# Tuning a minibinder against UPF0102 protein CTC_01256

The target is UPF0102 protein CTC_01256 from Clostridium tetani.

Target sequence: MNSYNKQIGNIGEAVAENYLIQNGYIILDRNFSCRVGEIDIIGKDGDIISFLEVKSRYGNLYGSPGESVNFAKQYKIYKTAQLYILKKKLNRFYFRFDVIEIIFNNYNDDYSIRLIKDAFQL

Starting binder sequence: MEEGTKRAEVGNTVVIFNYTIDVESEKANVEADTYRRVDGVETLVDIQDRVLTNPSRYNVGRVFRTRGDLVAYFRREVLFFIDMVLEEAEDEQ

All structures and binding outcomes here are computational predictions, and none has been measured.

## Round 1

Binder L44, on strand 4, only grazes target K117. Would a variant with L to D at position 44 be expected to outcompete the starting design for the target?

No, it is predicted to lose, so the starting design stays as the baseline. The variant cannot be placed reliably on the target. Aspartate might seem a natural partner for lysine, but this spot may prefer a nonpolar group beside the lysine's hydrocarbon stem.

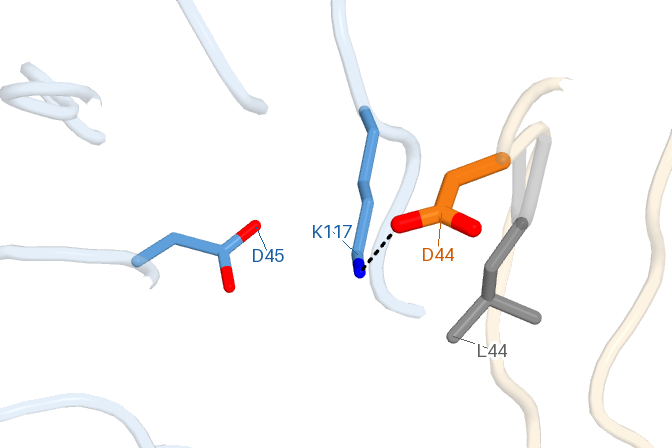
L to D at position 44 with target D45 and K117; in close-ups the old side chain is gray, the new one orange and target residues blue. Dashes in these pictures mark polar contacts in a single prediction; only those that persist from model to model count as bonds in the text.

## Round 2

On helix 1, binder E77 forms a hydrogen bond with target Y62. Does E to W at position 77 weaken predicted binding?

Yes, it does, and E77 stays. No dependable bound arrangement emerges. Tryptophan probably gives up the hydrogen bond that glutamate accepts, and its bulk may be hard to fit beside the target tyrosine.

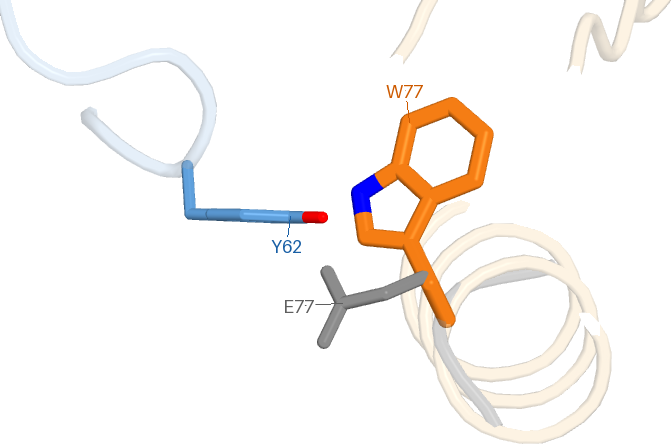
E to W at position 77, with the variant laid onto the earlier design's pose and target Y62 shown.

## Round 3

Binder V51, on strand 4, rests against target Y111, and their backbones are hydrogen bonded. Should V to F at position 51 be avoided?

No, it greatly boosts predicted binding, and this variant becomes the baseline. F51 keeps valine's contacts and also reaches target Y19 and I113, while binder D49 gains a hydrogen bond to target Y19. The larger ring likely covers a hydrophobic patch that valine leaves partly open.

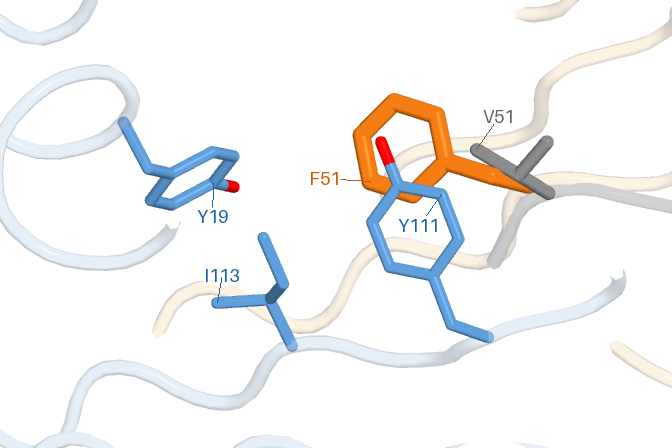
V to F at position 51, with target Y19, Y111 and I113.

## Round 4

Binder I47, also on strand 4, meets target L115 through both backbone hydrogen bonding and side-chain packing. What does I to Q at position 47 do to the modelled strength of the complex?

It weakens the modelled complex severely, so I47 is retained. The variant's position on the target is uncertain. A flexible, polar amide is probably a poor substitute for isoleucine against the target leucine.

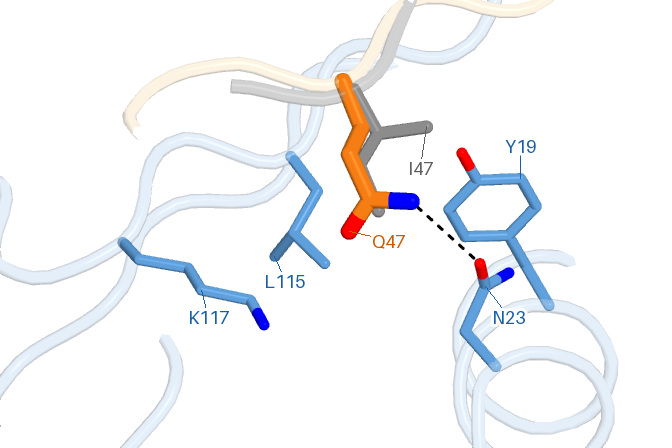
I to Q at position 47, with target Y19, N23, L115 and K117.

## Round 5

The backbone of binder V45, on strand 4, is hydrogen bonded to that of target K117. Would a variant with V to D at position 45 be expected to outcompete the baseline?

No, it is predicted to lose by a wide margin, and V45 stays. No trustworthy binding geometry is found. Even a backbone contact can depend on the side chain: valine favors an extended strand much more than aspartate does, so the mutation may unsettle the pairing.

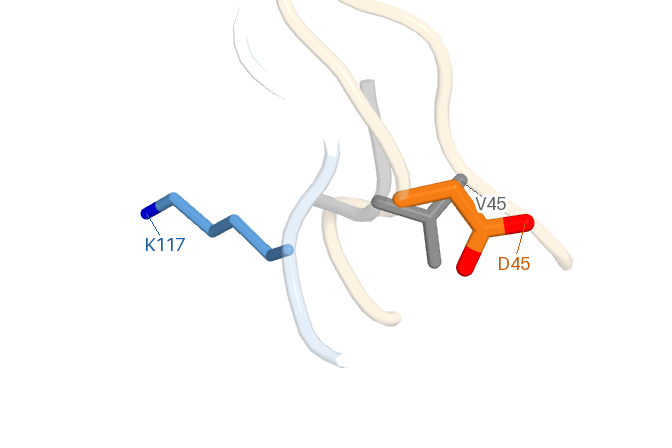
V to D at position 45, with target K117.

## Round 6

Binder F51 lies against target Y19, Y111 and I113. Does F to A at position 51 weaken predicted binding?

Yes, sharply, and the baseline keeps F51. Alanine preserves the backbone bond and packing with target Y111 but reaches neither Y19 nor I113. Binder D49 loses its hydrogen bond to target Y19, while binder T53 gains one to target N108. That gain apparently cannot make up for the missing ring.

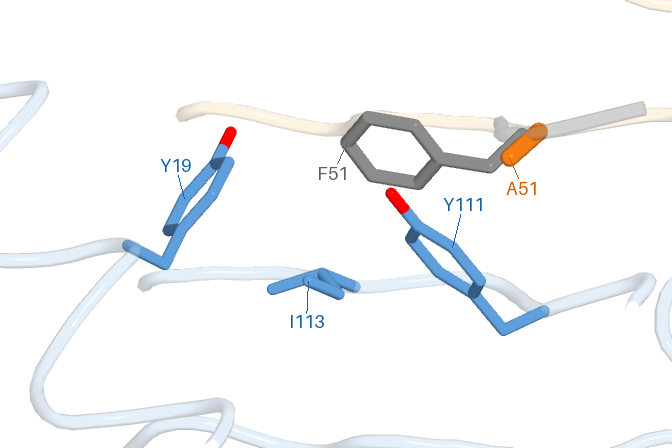
F to A at position 51, with target Y19, Y111 and I113.

## Round 7

Binder Q48, on strand 4, sits against target R114. Should Q to R at position 48 be avoided?

Yes, predicted binding drops steeply, so Q48 remains. The new arginine still touches target R114, but it brings like charges close together. Repulsion is the likely cost, in a region where binder D46 and E88 offer that target residue negative charge.

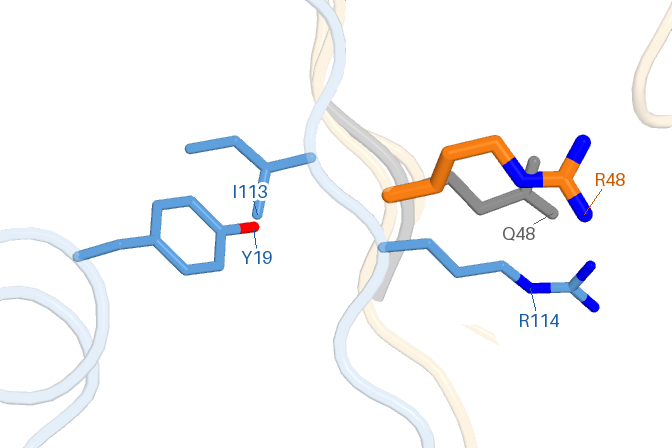
Q to R at position 48, with target Y19, I113 and R114.

## Round 8

Binder E88 reaches from helix 1 to form a salt bridge with target R114. What does E to D at position 88 do to the computed strength of the complex?

The computed complex is much weaker, and E88 is kept. D88 makes no consistent contact with the target. Aspartate has the same charge but is one methylene shorter, which suggests that reach matters here as well as charge.

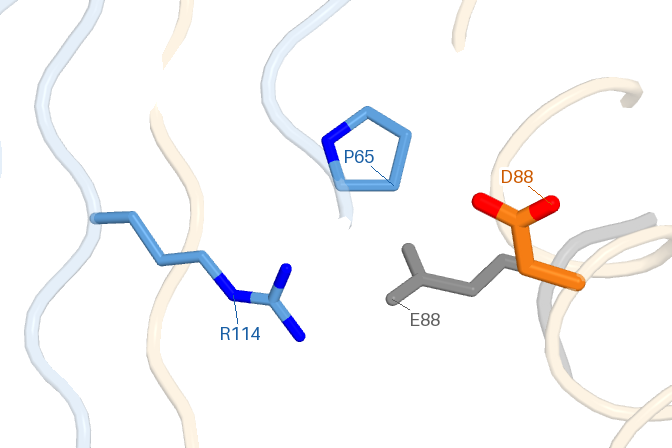
E to D at position 88, with target P65 and R114.

## Round 9

In the current baseline, binder L44 leans on target K117. Would a variant with L to A at position 44 be expected to win the competition for the target?

No, it is predicted to fall far behind, so L44 stays. Alanine only brushes target K117. Binder D46 and I47 pick up contacts with target I116 and N23, respectively, but binder D49 loses its hydrogen bond to target Y19. A methyl group seems too small to support this end of the strand.

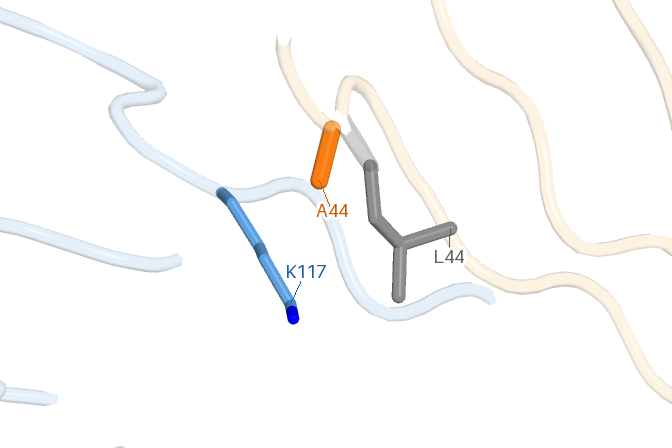
L to A at position 44, with target K117.

## Round 10

The charge of binder E88 is paired with that of target R114. Does E to Y at position 88 weaken predicted binding?

Yes, by a large amount, and the baseline is unchanged. The bound arrangement is too uncertain to read contacts from. Neutral tyrosine cannot form a salt bridge, so together with the aspartate result, this suggests a need for both negative charge and sufficient length.

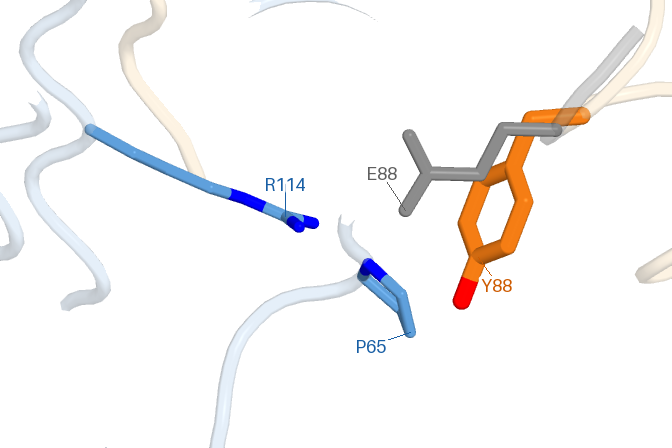
E to Y at position 88, with target P65 and R114.

## Round 11

The ring of binder F51 contacts target Y19, Y111 and I113. Should F to Y at position 51 be avoided?

Yes, predicted binding drops, and F51 stays. Tyrosine keeps the backbone bond to target Y111 and the packing with Y111 and I113, but no longer lies against target Y19. Its added hydroxyl may be awkward to accommodate in this largely nonpolar patch.

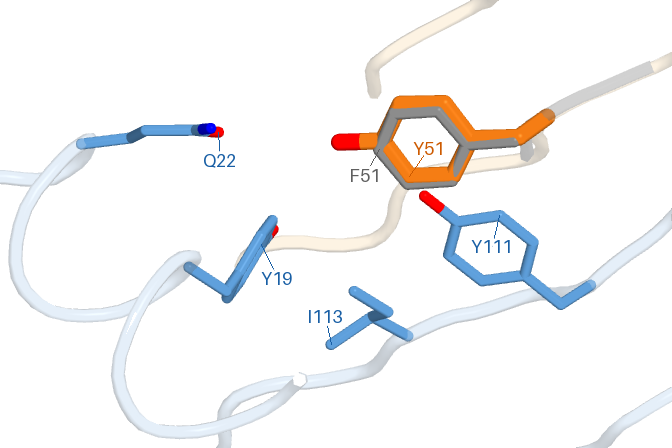
F to Y at position 51, with target Y19, Q22, Y111 and I113.

## Round 12

Binder E31, on strand 3, makes only glancing contact with target Y19. What does E to R at position 31 do to the modelled strength of the complex?

It strengthens the modelled complex, and R31 joins F51 in the baseline. The arginine forms a hydrogen bond with N23 on a target helix. Its length and hydrogen-bond-donating tip probably let it engage an amide that glutamate leaves unused.

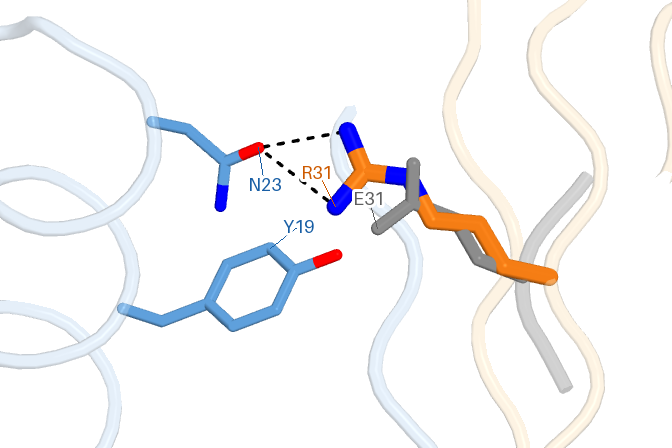
E to R at position 31, with target Y19 and N23.

## Round 13

Binder I47 nestles against target L115 and pairs with its backbone. Would a variant with I to L at position 47 be expected to outcompete the baseline?

Plausibly not; the predictions look evenly matched, and I47 is kept. Leucine maintains the interactions with target L115 and also touches target Y19 and N23. These extra contacts bring no evident advantage, and either medium-sized hydrophobic side chain appears to serve.

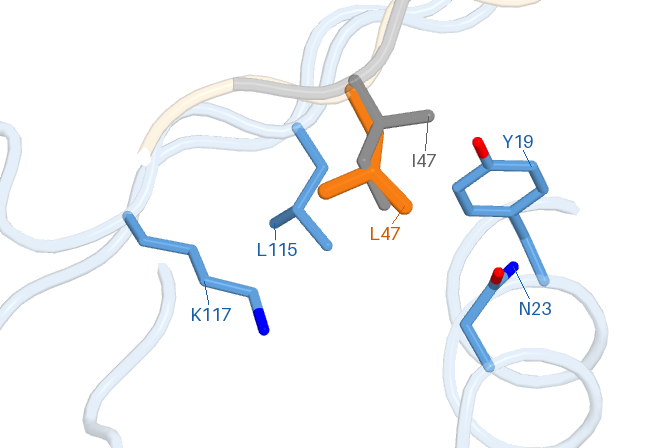
I to L at position 47, with target Y19, N23, L115 and K117.

## Round 14

Binder F51 still covers target Y19, Y111 and I113. Does F to R at position 51 weaken predicted binding?

Yes, it does, so F51 remains. Arginine keeps the backbone bond and packing with target Y111 and forms a hydrogen bond to the backbone of target D109, but loses target Y19 and I113. Binder T53 gains a hydrogen bond to target N108, while binder Y58 loses one to target D109. The new polar contacts seem not to repay the lost hydrophobic packing.

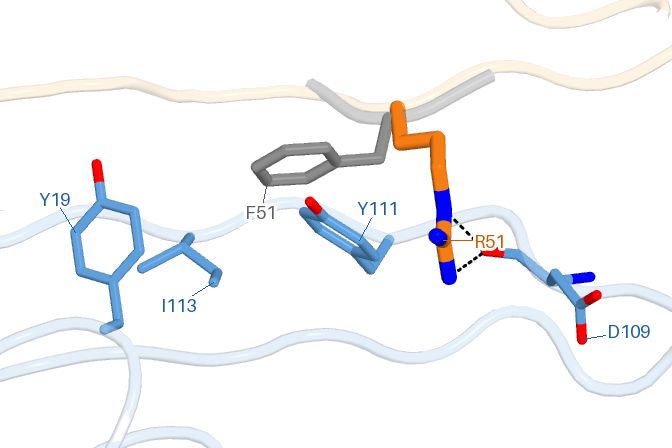
F to R at position 51, with target Y19, D109, Y111 and I113.

## Round 15

Binder L44 lies alongside target K117. Should L to W at position 44 be avoided?

Yes, predicted binding falls, and L44 is retained. Tryptophan touches target L115 as well as K117. However, binder D46 loses its packing with target R114, and binder Y58 loses its packing with target N108 and its hydrogen bond to target D109. The bulky ring may shift the binder enough to loosen contacts elsewhere.

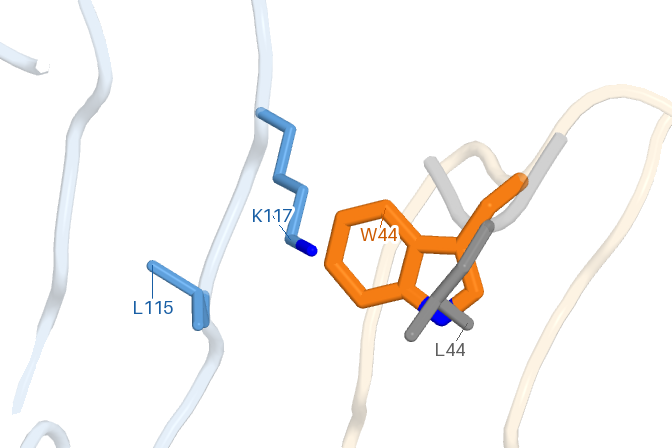
L to W at position 44, with target L115 and K117.

## Round 16

Binder I47 engages target L115 through its side chain and backbone. What does I to W at position 47 do to the computed strength of the complex?

It weakens the computed complex greatly, so I47 stays. Tryptophan keeps the interactions with target L115 and spreads onto target N23, Y25 and K117. Meanwhile, packing is lost between binder D46 and target R114, and between binder R50 and target S112. An oversized side chain probably disturbs the fit of the surrounding strand.

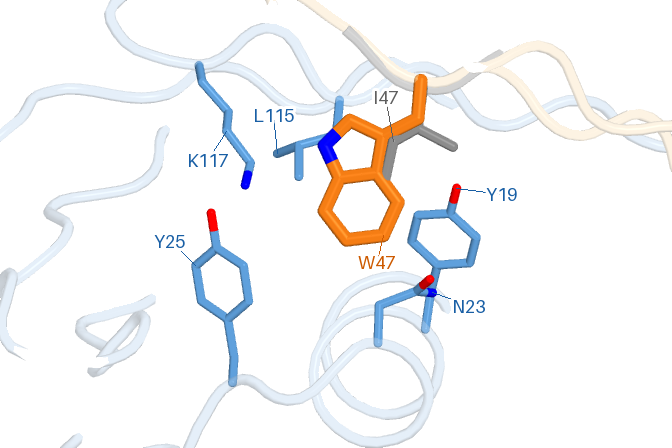
I to W at position 47, with target Y19, N23, Y25, L115 and K117.

## Round 17

Binder F80, on helix 1, rests against Y62 in a target loop. Would a variant with F to Y at position 80 be expected to outcompete the baseline?

Yes, it is predicted to win, and Y80 is carried forward. Tyrosine keeps the contact with target Y62, and binder V60 now meets target Y107. No new hydrogen bond appears for the hydroxyl, so the local contacts do not explain the gain, though a small change in the binder's seating may contribute.

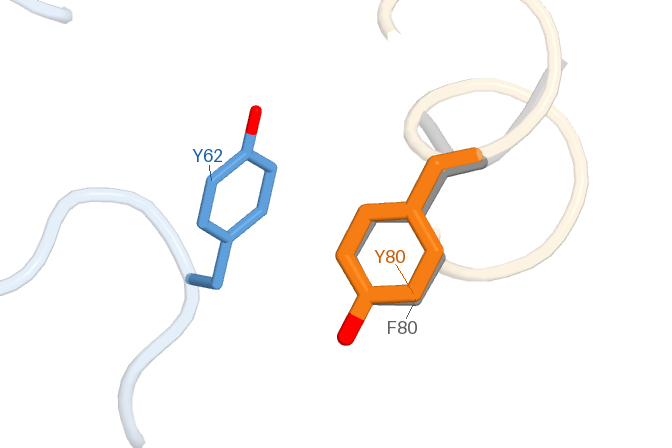
F to Y at position 80, with target Y62.

## Round 18

V60, in a binder loop, touches target Y107. Does V to M at position 60 weaken predicted binding?

No, predicted binding looks unaffected, and V60 stays. Methionine contacts target N108 in place of Y107, apparently trading one loop contact for another of similar value.

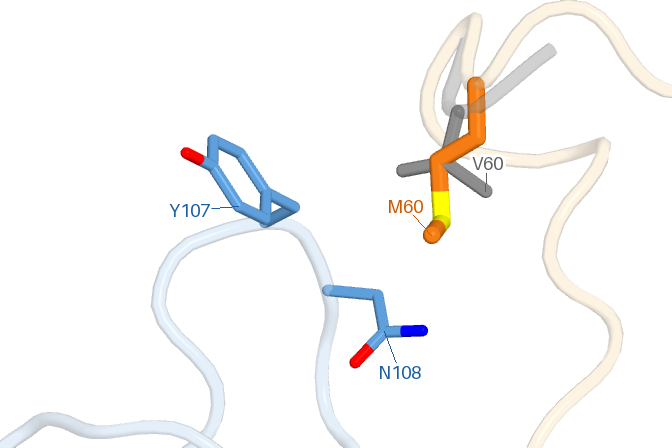
V to M at position 60, with target Y107 and N108.

## The best design and what the target favors

The best design is the baseline set in round 17. It combines E to R at position 31, V to F at position 51 and F to Y at position 80. It is predicted to bind far better than the start, with a confidently modelled interface.

Final binder sequence: MEEGTKRAEVGNTVVIFNYTIDVESEKANVRADTYRRVDGVETLVDIQDRFLTNPSRYNVGRVFRTRGDLVAYFRREVLYFIDMVLEEAEDEQ

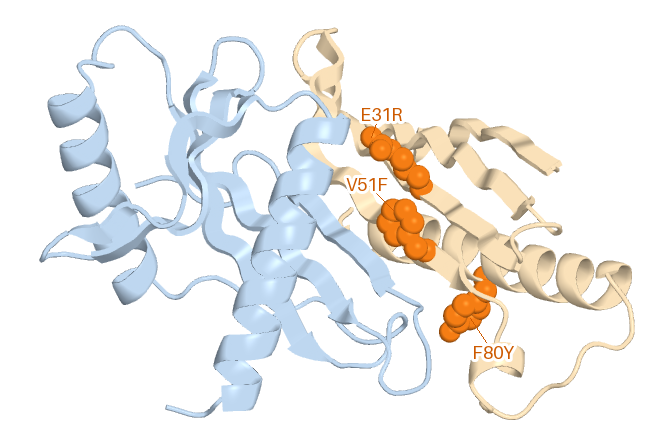
The whole final complex, with the target pale blue, the binder pale orange and side chains that differ from the start as orange spheres.

The predictions favor a binder whose strand 4 pairs with the target backbone, joining binder positions 45, 47, 49 and 51 to target K117, L115, I113 and Y111. Along this strand they prefer leucine at 44, strand-forming valine at 45, and isoleucine or leucine at 47. Phenylalanine at 51 gives the largest predicted gain. In the final model it lies against target Y111 and I113, while binder D49 contacts target Y19.

Around that strand, the favored design meets target R114 with acidic D46 and E88 and neutral Q48, and offers R31 to target N23. Binder E77, Y80 and M84 on the helix join R50 around target Y62, and binder T53, Y58 and V60 engage the target loop from Y107 to D110.

The predictions argue against aspartate at binder positions 44 and 45, alanine at 44, glutamine at 47, and tryptophan at 44, 47 or 77. They also disfavor trading phenylalanine at 51 for a smaller or more polar side chain, placing positive charge at 48, or giving up either the length or the charge of glutamate at 88.